Reshaping a minibinder against a Robertkochia YybH family protein

The surface this binder covers on a YybH family protein from Robertkochia pairs a helix, bearing polar and acidic side chains, with neighbouring strands rich in hydrophobic ones. The 68-residue minibinder lays two helices across it.

Target sequence: MRRTFLGLFILSGVLLGSCSQEQSTVKPEMLTQEEVTQIRQEIMKHMEGVVEGIETNDPEKLFRDFWRSDSATFFLNGVQMKGFDQIMNGFSQGMETRKNTNLELTAEEIVVLDRHAAMHLAEFTNAMQLANDTTVTVAGYWSAVFKKLDGQWKVVHVHESFNPSE

Starting binder: MLSDEQEEIMAESVELMVEVMLRRNDGKLTEDDIRRLVRFSFATLGYTPTPEEVEEFMRLAREIIRRR

Computed backbone of the complex, before any changes:
């Protein structure tokens, strides 16, 4: 009874489905800043291996910390690879066409989602020399989802896009 | 839509991909294999093809395969 006072607000927006939206009561991650920093460092360490694998055209090194599951996914500029075997096969085939690769990451960011999930985000430029000496330069965006599975950080999903050509 | 330079790069990329994939697949590629290699070549170039551009380079891939 005392909750219904004058109709200043209540008449205009009351109970017609636009009352205060209940905030989720799921507690945010209760990570300390030290834990967040540690997770960021771990993800950066894994990303060093990914970058080295790309620059050396070494698919085993590139995918060392990938989730070896049929559920892993890699979306590359309109190409969908579903399952680790398809991801490995597609990239190993493409890497055989190249002799030199120079990858630069810029605007890198690691978003810690919880104790067992994080994202690595980056802008990149990639200069690739094909086996026939043609050079291709592309730039774009990368998003990688990491999950901690069985005590190890694994990449479970990547979405990579390239900036439009001229 | 493709520049002359991009057309040349696409042709070279498709030729290289055909060579790699034939070696790994005992000299046989399906239509789905050919479409995948063509789309992968466009992705490597950072170019979003039209359906007609995909079919153009699929015809090139089939011709390269036929000549081997």

At the start, the binder's first helix sets L16, M17, V20 and M21 against target Q93, E96 and T97, while its R23 and R24 form salt bridges with target E96. Its second helix places F40 against target L76, M81 and G90. None of these binders has been made or assayed, so all structures and binding effects are predictions. Each mutant carries swaps in the parent, the best binder so far.

What happens when L16R and F40Y are made together? The pair is predicted to impair binding. In the parent, L16 rests on target T97 and A131, and F40 lies in a mostly nonpolar patch. The mutant cannot be placed reliably on the target. Burying a charge or a hydroxyl may be costly, but neither swap can be singled out, and both are dropped.

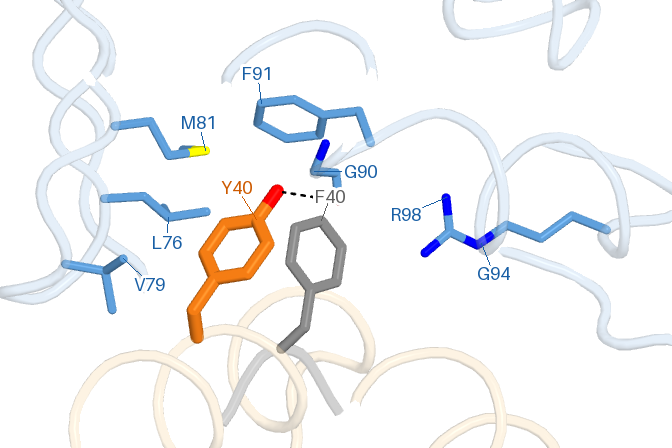
F40Y is shown near target L76, M81 and G90, with the old side chain gray, the new one orange and target residues blue. Each close-up shows one of several predicted models, with close polar atoms joined by dashes; the text goes by what most predictions agree on, which may be fewer bonds.

How does the binder fare with M17L and R36Y? Predicted binding is improved, and this mutant becomes the parent. Binder L17 keeps the methionine's contact with target T97 but leaves Q93. On the second helix, R36 has no lasting partner, whereas Y36 lies against target V79. An aromatic ring plausibly suits that hydrophobic strand, though either swap could contribute. The gain comes even as binder E12 loses its hydrogen bond to target N132 and binder F40 loses contact with target M81 and G90.

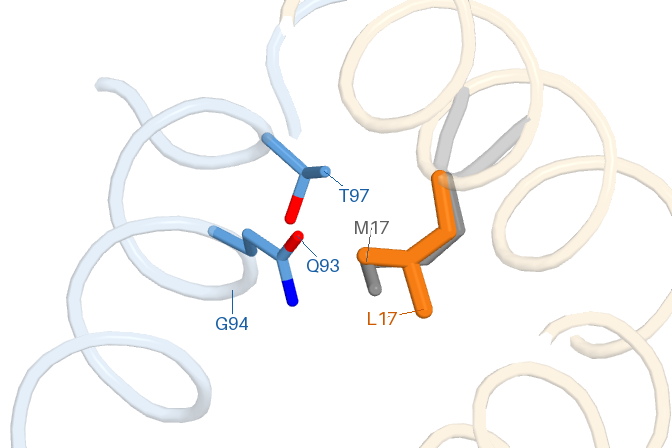
M17L is shown with target Q93, G94 and T97.

What does removing that ring's hydroxyl, with Y36F, do? It is predicted to improve binding, and the swap is kept. The ring moves from target V79 to M81 and G90. Glycine has no side chain, so a flat, wholly nonpolar ring may settle closely against the target helix there.

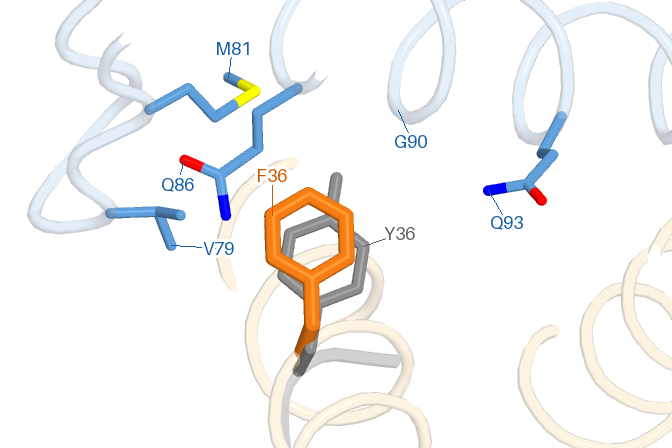
Y36F is shown with target V79, M81, Q86 and G90.

And a phenylalanine in the loop after the second helix, T48F? Predicted binding is essentially unchanged, so the parent stays. Unlike the threonine, F48 rests steadily on target N77, and binder E12 and L16 gain contacts with target N132 and A131, respectively. A ring against a polar loop residue may simply offer little.

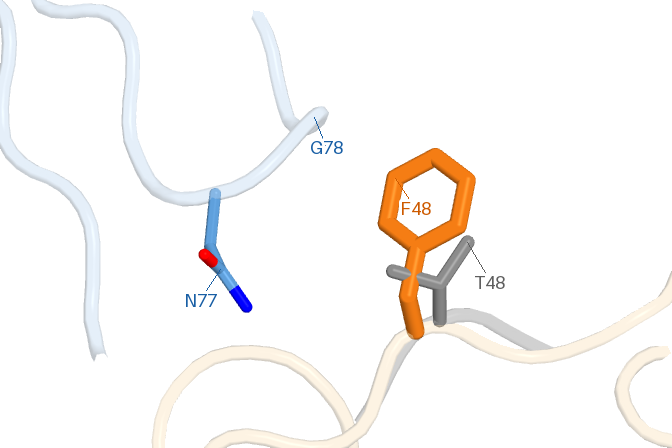
T48F is shown with target N77 and G78.

What comes of combining Q6N with Y47V? The mutant is a better predicted binder and takes over as parent. Binder Q6 hydrogen-bonds to target S165, which the shorter N6 only grazes. In the binder's loop, Y47 brushes target N77, and V47 brushes N77 and S165. These faint contacts do not explain the gain.

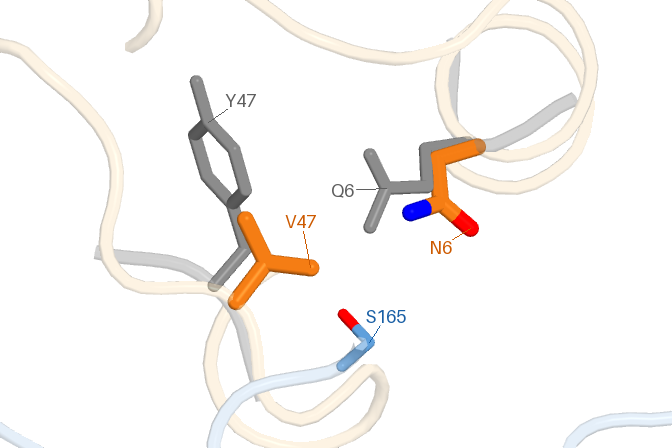
Y47V and Q6N are shown with target S165.

Suppose N6Q restores the glutamine, alongside E8R? Predicted binding stays about level, and neither swap is retained. Either amide at binder position 6 now only skims target S165, so the earlier hydrogen bond does not return. Binder R8 just reaches target T134, where E8 has no regular partner.

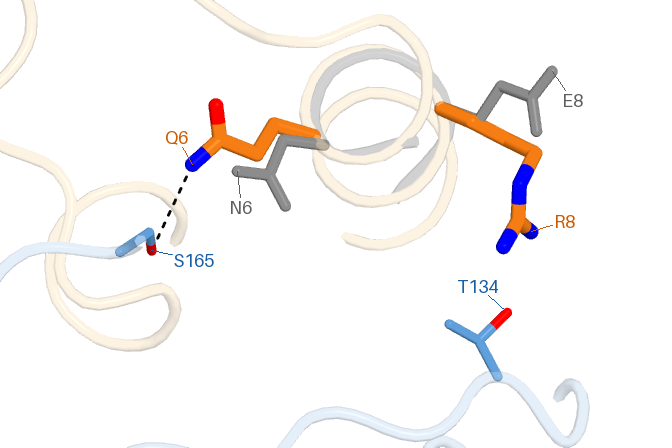
N6Q and E8R are shown with target T134 and S165.

What do V14L, K28R, L37A and T44S do as a group? This mutant is predicted to bind more tightly, and all four swaps carry forward. Binder positions 14, 28 and 37 make no lasting contact with the target before or after. S44, like the threonine it replaces, sits at the fringe of target R98, M128, V138 and F162. The contacts give no reason for the gain, which might arise within the binder's own fold.

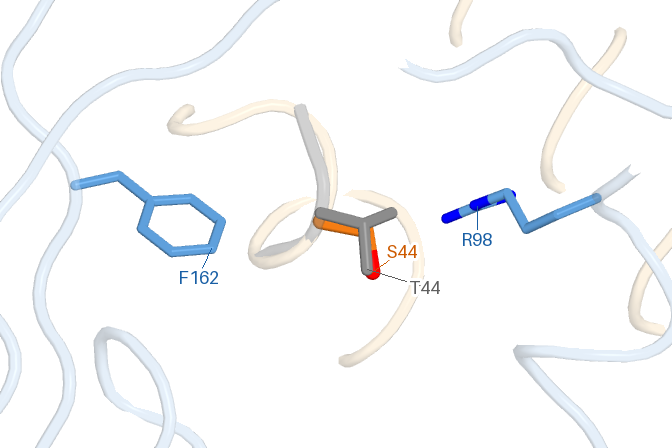
T44S is shown with target R98 and F162.

How about R24K, R28K, T30N and F36R? Predicted binding is greatly reduced, and the parent is retained. Binder R24 hydrogen-bonds to target S92, lies along S92 and Q93, and pairs with E96. K24 keeps the salt bridge but loses S92 and Q93. Binder F36 covers target V79, M81 and G90, while R36 finds no stable contact, as might be expected of a charge facing a nonpolar patch. Both losses probably matter more than the swaps at loop positions 28 and 30, which do not engage the target.

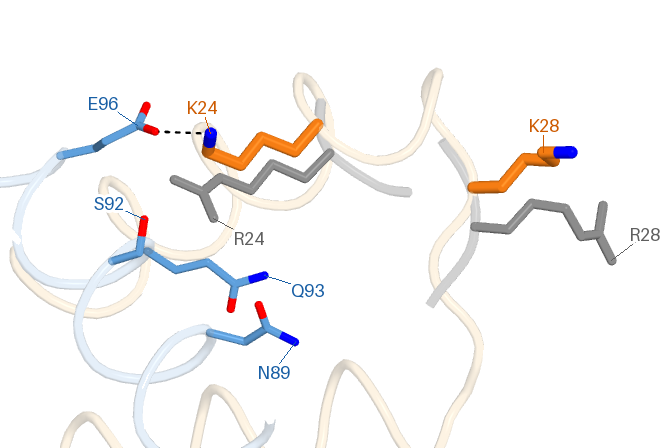
R24K and R28K are shown with target N89, S92, Q93 and E96.

Where do V20I and R39E lead? They give a poorer predicted binder, which is set aside. Binder I20 keeps the valine's contacts with target Q93 and E96 and adds T97, while binder F40 gains target G94. However, R39 donates a hydrogen bond to the backbone of target G78, and E39 merely brushes target V79. A charged glutamate cannot donate that bond, which may explain the loss, although crowding by isoleucine is not excluded.

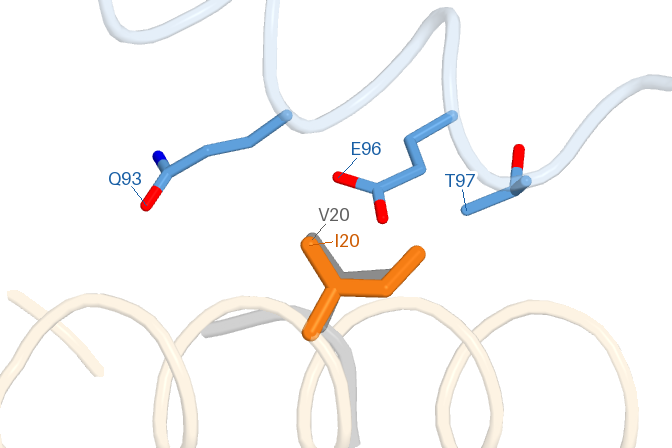
V20I is shown with target Q93, E96 and T97.

What if R24H is paired with S44Q? The mutant is predicted to bind far more weakly and is discarded. Binder H24 hydrogen-bonds to target E96 but gives up the salt bridge and the contacts with target S92 and Q93. Histidine is shorter than arginine and usually neutral, so it probably cannot span the same site. Binder Q44 remains in glancing contact with the target, and its share of the effect is unknown.

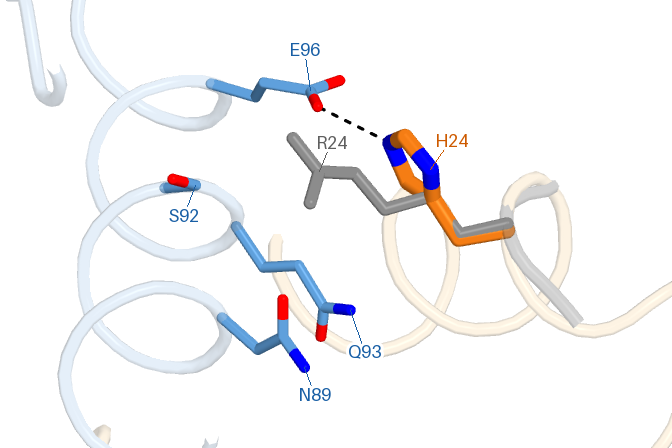
R24H is shown with target N89, S92, Q93 and E96.

What is the effect of F42L, in the second helix? Predicted binding is improved, making this the new parent. Neither side chain engages the target steadily, so the effect seems indirect, perhaps a shift in how the helices sit. Binder E12 regains its hydrogen bond to target N132, F36 reaches target Q86, and R39 settles on target V79. In exchange, E12 loses its bond to target T134, L16 leaves target L130, and L17 leaves target Q93.

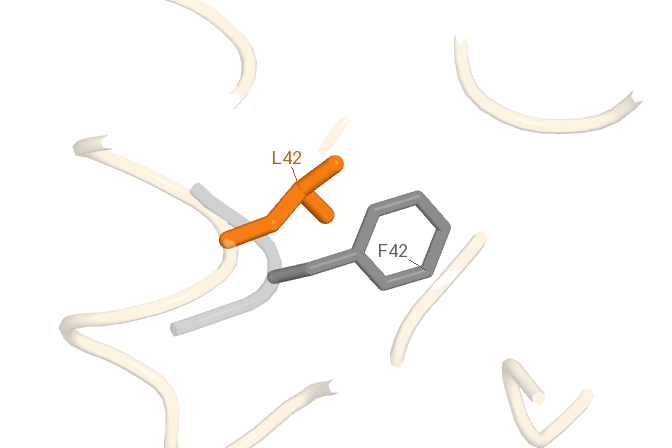
F42L is shown, with no target residue near enough to draw.

How does a mutant with I9R, R24Q, F40W and G46W compare? It is a much poorer predicted binder and goes no further. In the parent, I9 lies on target T134, R24 pairs with target E96, F40 nestles among target L76, M81, G90 and F91, and G46 skirts target N77, V138 and F162. The mutant has no dependable modelled position. Altered charge and added bulk could both be responsible.

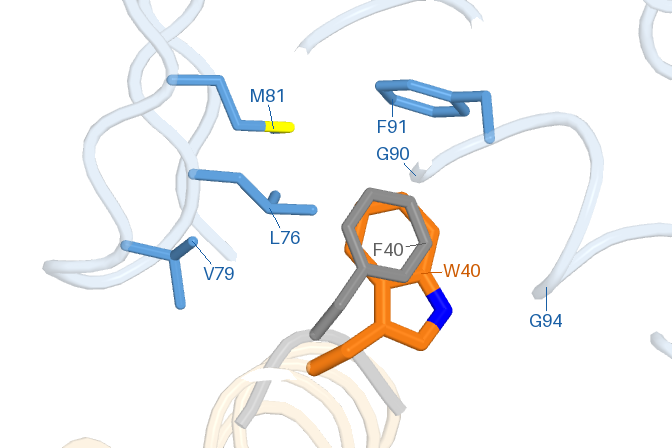
F40W is shown with target L76, M81, G90 and F91.

What does R24K do by itself? It is predicted to impair binding, so arginine stays. Binder K24 still forms the salt bridge with target E96 and touches Q93, but it loses S92. Positive charge alone therefore seems insufficient, and arginine's broad, flat tip probably covers this turn of the target helix better.

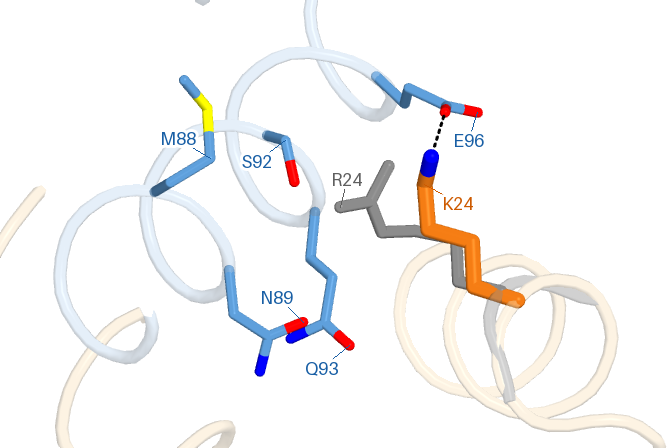
R24K is shown with target S92, Q93 and E96.

What follows from I9V, E12Q, F40N and L45V? Predicted binding falls sharply, and the parent stands. The replaced residues all meet the target: I9 at T134, E12 at N132, F40 in its hydrophobic hollow and L45 at V136. No trustworthy placement emerges for the mutant. Trading a large ring for a small polar amide is a likely cause, though it is not isolated here.

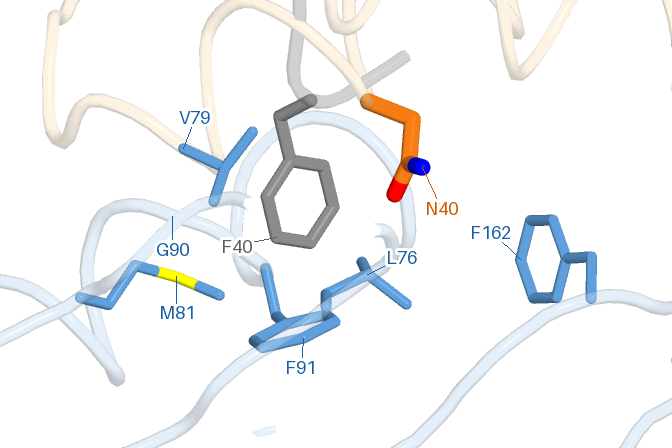
F40N is shown with target L76, M81, G90 and F91.

Does A11G, in the first helix, change anything? Predicted binding is much the same, and alanine is kept. Neither residue has a steady target partner. Elsewhere, the backbone of binder A43 gains a hydrogen bond to target N77, and binder E12 and L45 press against target N132 and M128. Binder I9 and F36 lose target T134 and V79, so the shifts may cancel.

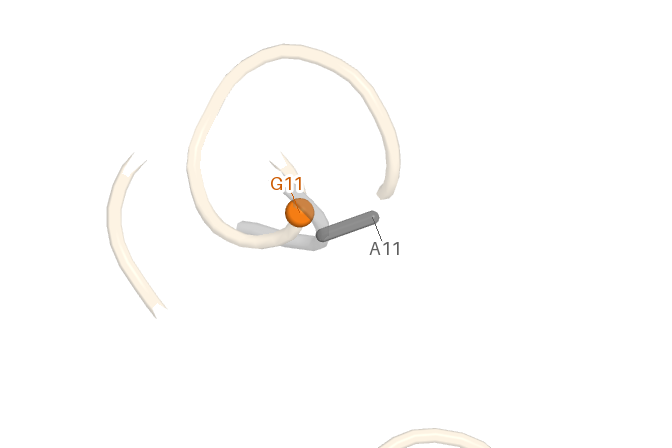
A11G is shown, with no target residue near enough to draw.

What happens when R24K and T48F share a mutant? They are predicted to impair binding severely, and neither is adopted. Binder K24 holds target E96 but loses both S92 and Q93, while F48 again rests on target N77. New contacts from binder L17 and M21 to target Q93 do not compensate. Since T48F is about neutral in an earlier parent, lysine is the likelier cause, but the contacts do not fully explain why the pair fares worse than R24K alone.

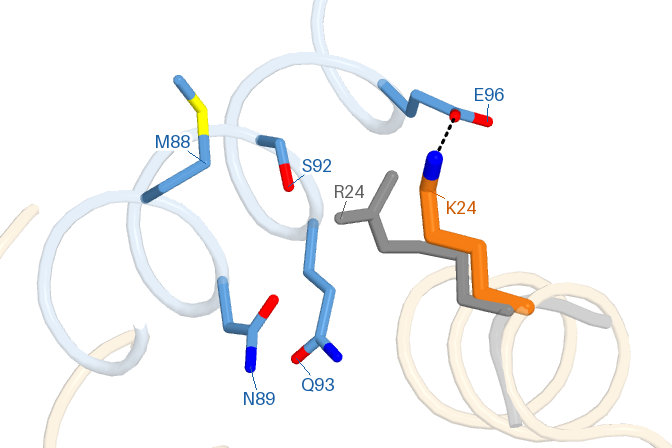
R24K is shown with target N89, S92, Q93 and E96.

What about I9V, V20S, R24K and F40W? This mutant is predicted to bind much more weakly, leaving the parent in place. Binder V9 still meets target T134, and W40 keeps the phenylalanine's partners while adding target G94. Binder S20 trades the valine's packing against target Q93 and E96 for a hydrogen bond to E96, and K24 retains only its salt bridge. Thinner coverage of the target helix is a plausible cause, although tryptophan may also fit less comfortably than its contacts suggest.

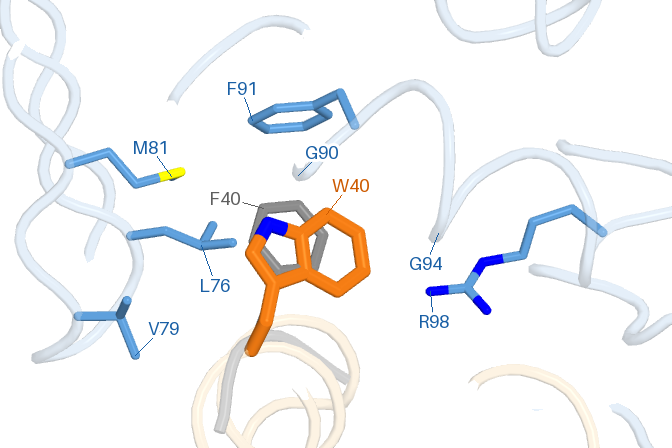
F40W is shown with target L76, M81, G90, F91 and G94.

The best design overall is the parent that emerges with F42L, a far better predicted binder than the start, with a confidently modelled interface. It carries Q6N, V14L, M17L, K28R, R36F, L37A, F42L, T44S and Y47V.

Final binder: MLSDENEEIMAESLELLVEVMLRRNDGRLTEDDIRFAVRFSLASLGVTPTPEEVEEFMRLAREIIRRR

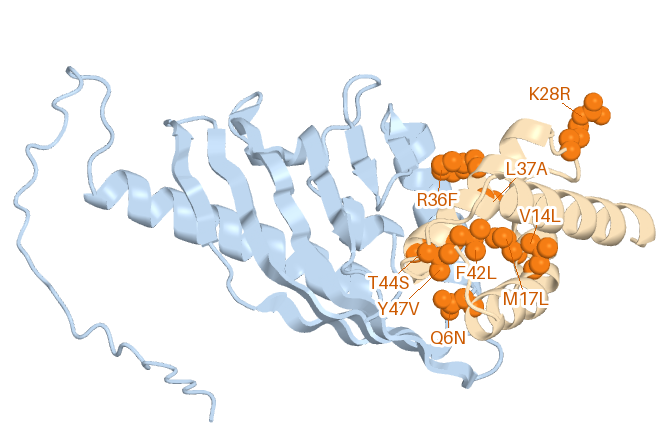
The whole final complex is shown with the target pale blue, the binder pale orange and side chains that differ from the start as orange spheres.

Against the target helix, the predictions favor arginine at binder position 24, covering target S92 and Q93 and joining binder R23 in pairing with target E96. Beside it, nonpolar L16 and V20 lie on target T97, Q93 and E96. Against the hydrophobic patch, they favor phenylalanines at binder positions 36 and 40, spread over target L76, V79, M81, G90 and F91, with small A43 alongside and R39 donating a hydrogen bond to the backbone of target G78. Binder I9, E12 and L45 complete the interface at target T134, N132 and V136.

The predictions argue most directly against replacing binder R24, even with lysine, and they prefer phenylalanine to tyrosine at 36. From combined swaps only, they also caution against a charge at 36, a polar or larger residue at 40, an acid at 39 and changes to V20. Extra contacts alone do not ensure better predicted binding, and positions with no steady target contact, such as binder 42, can still matter.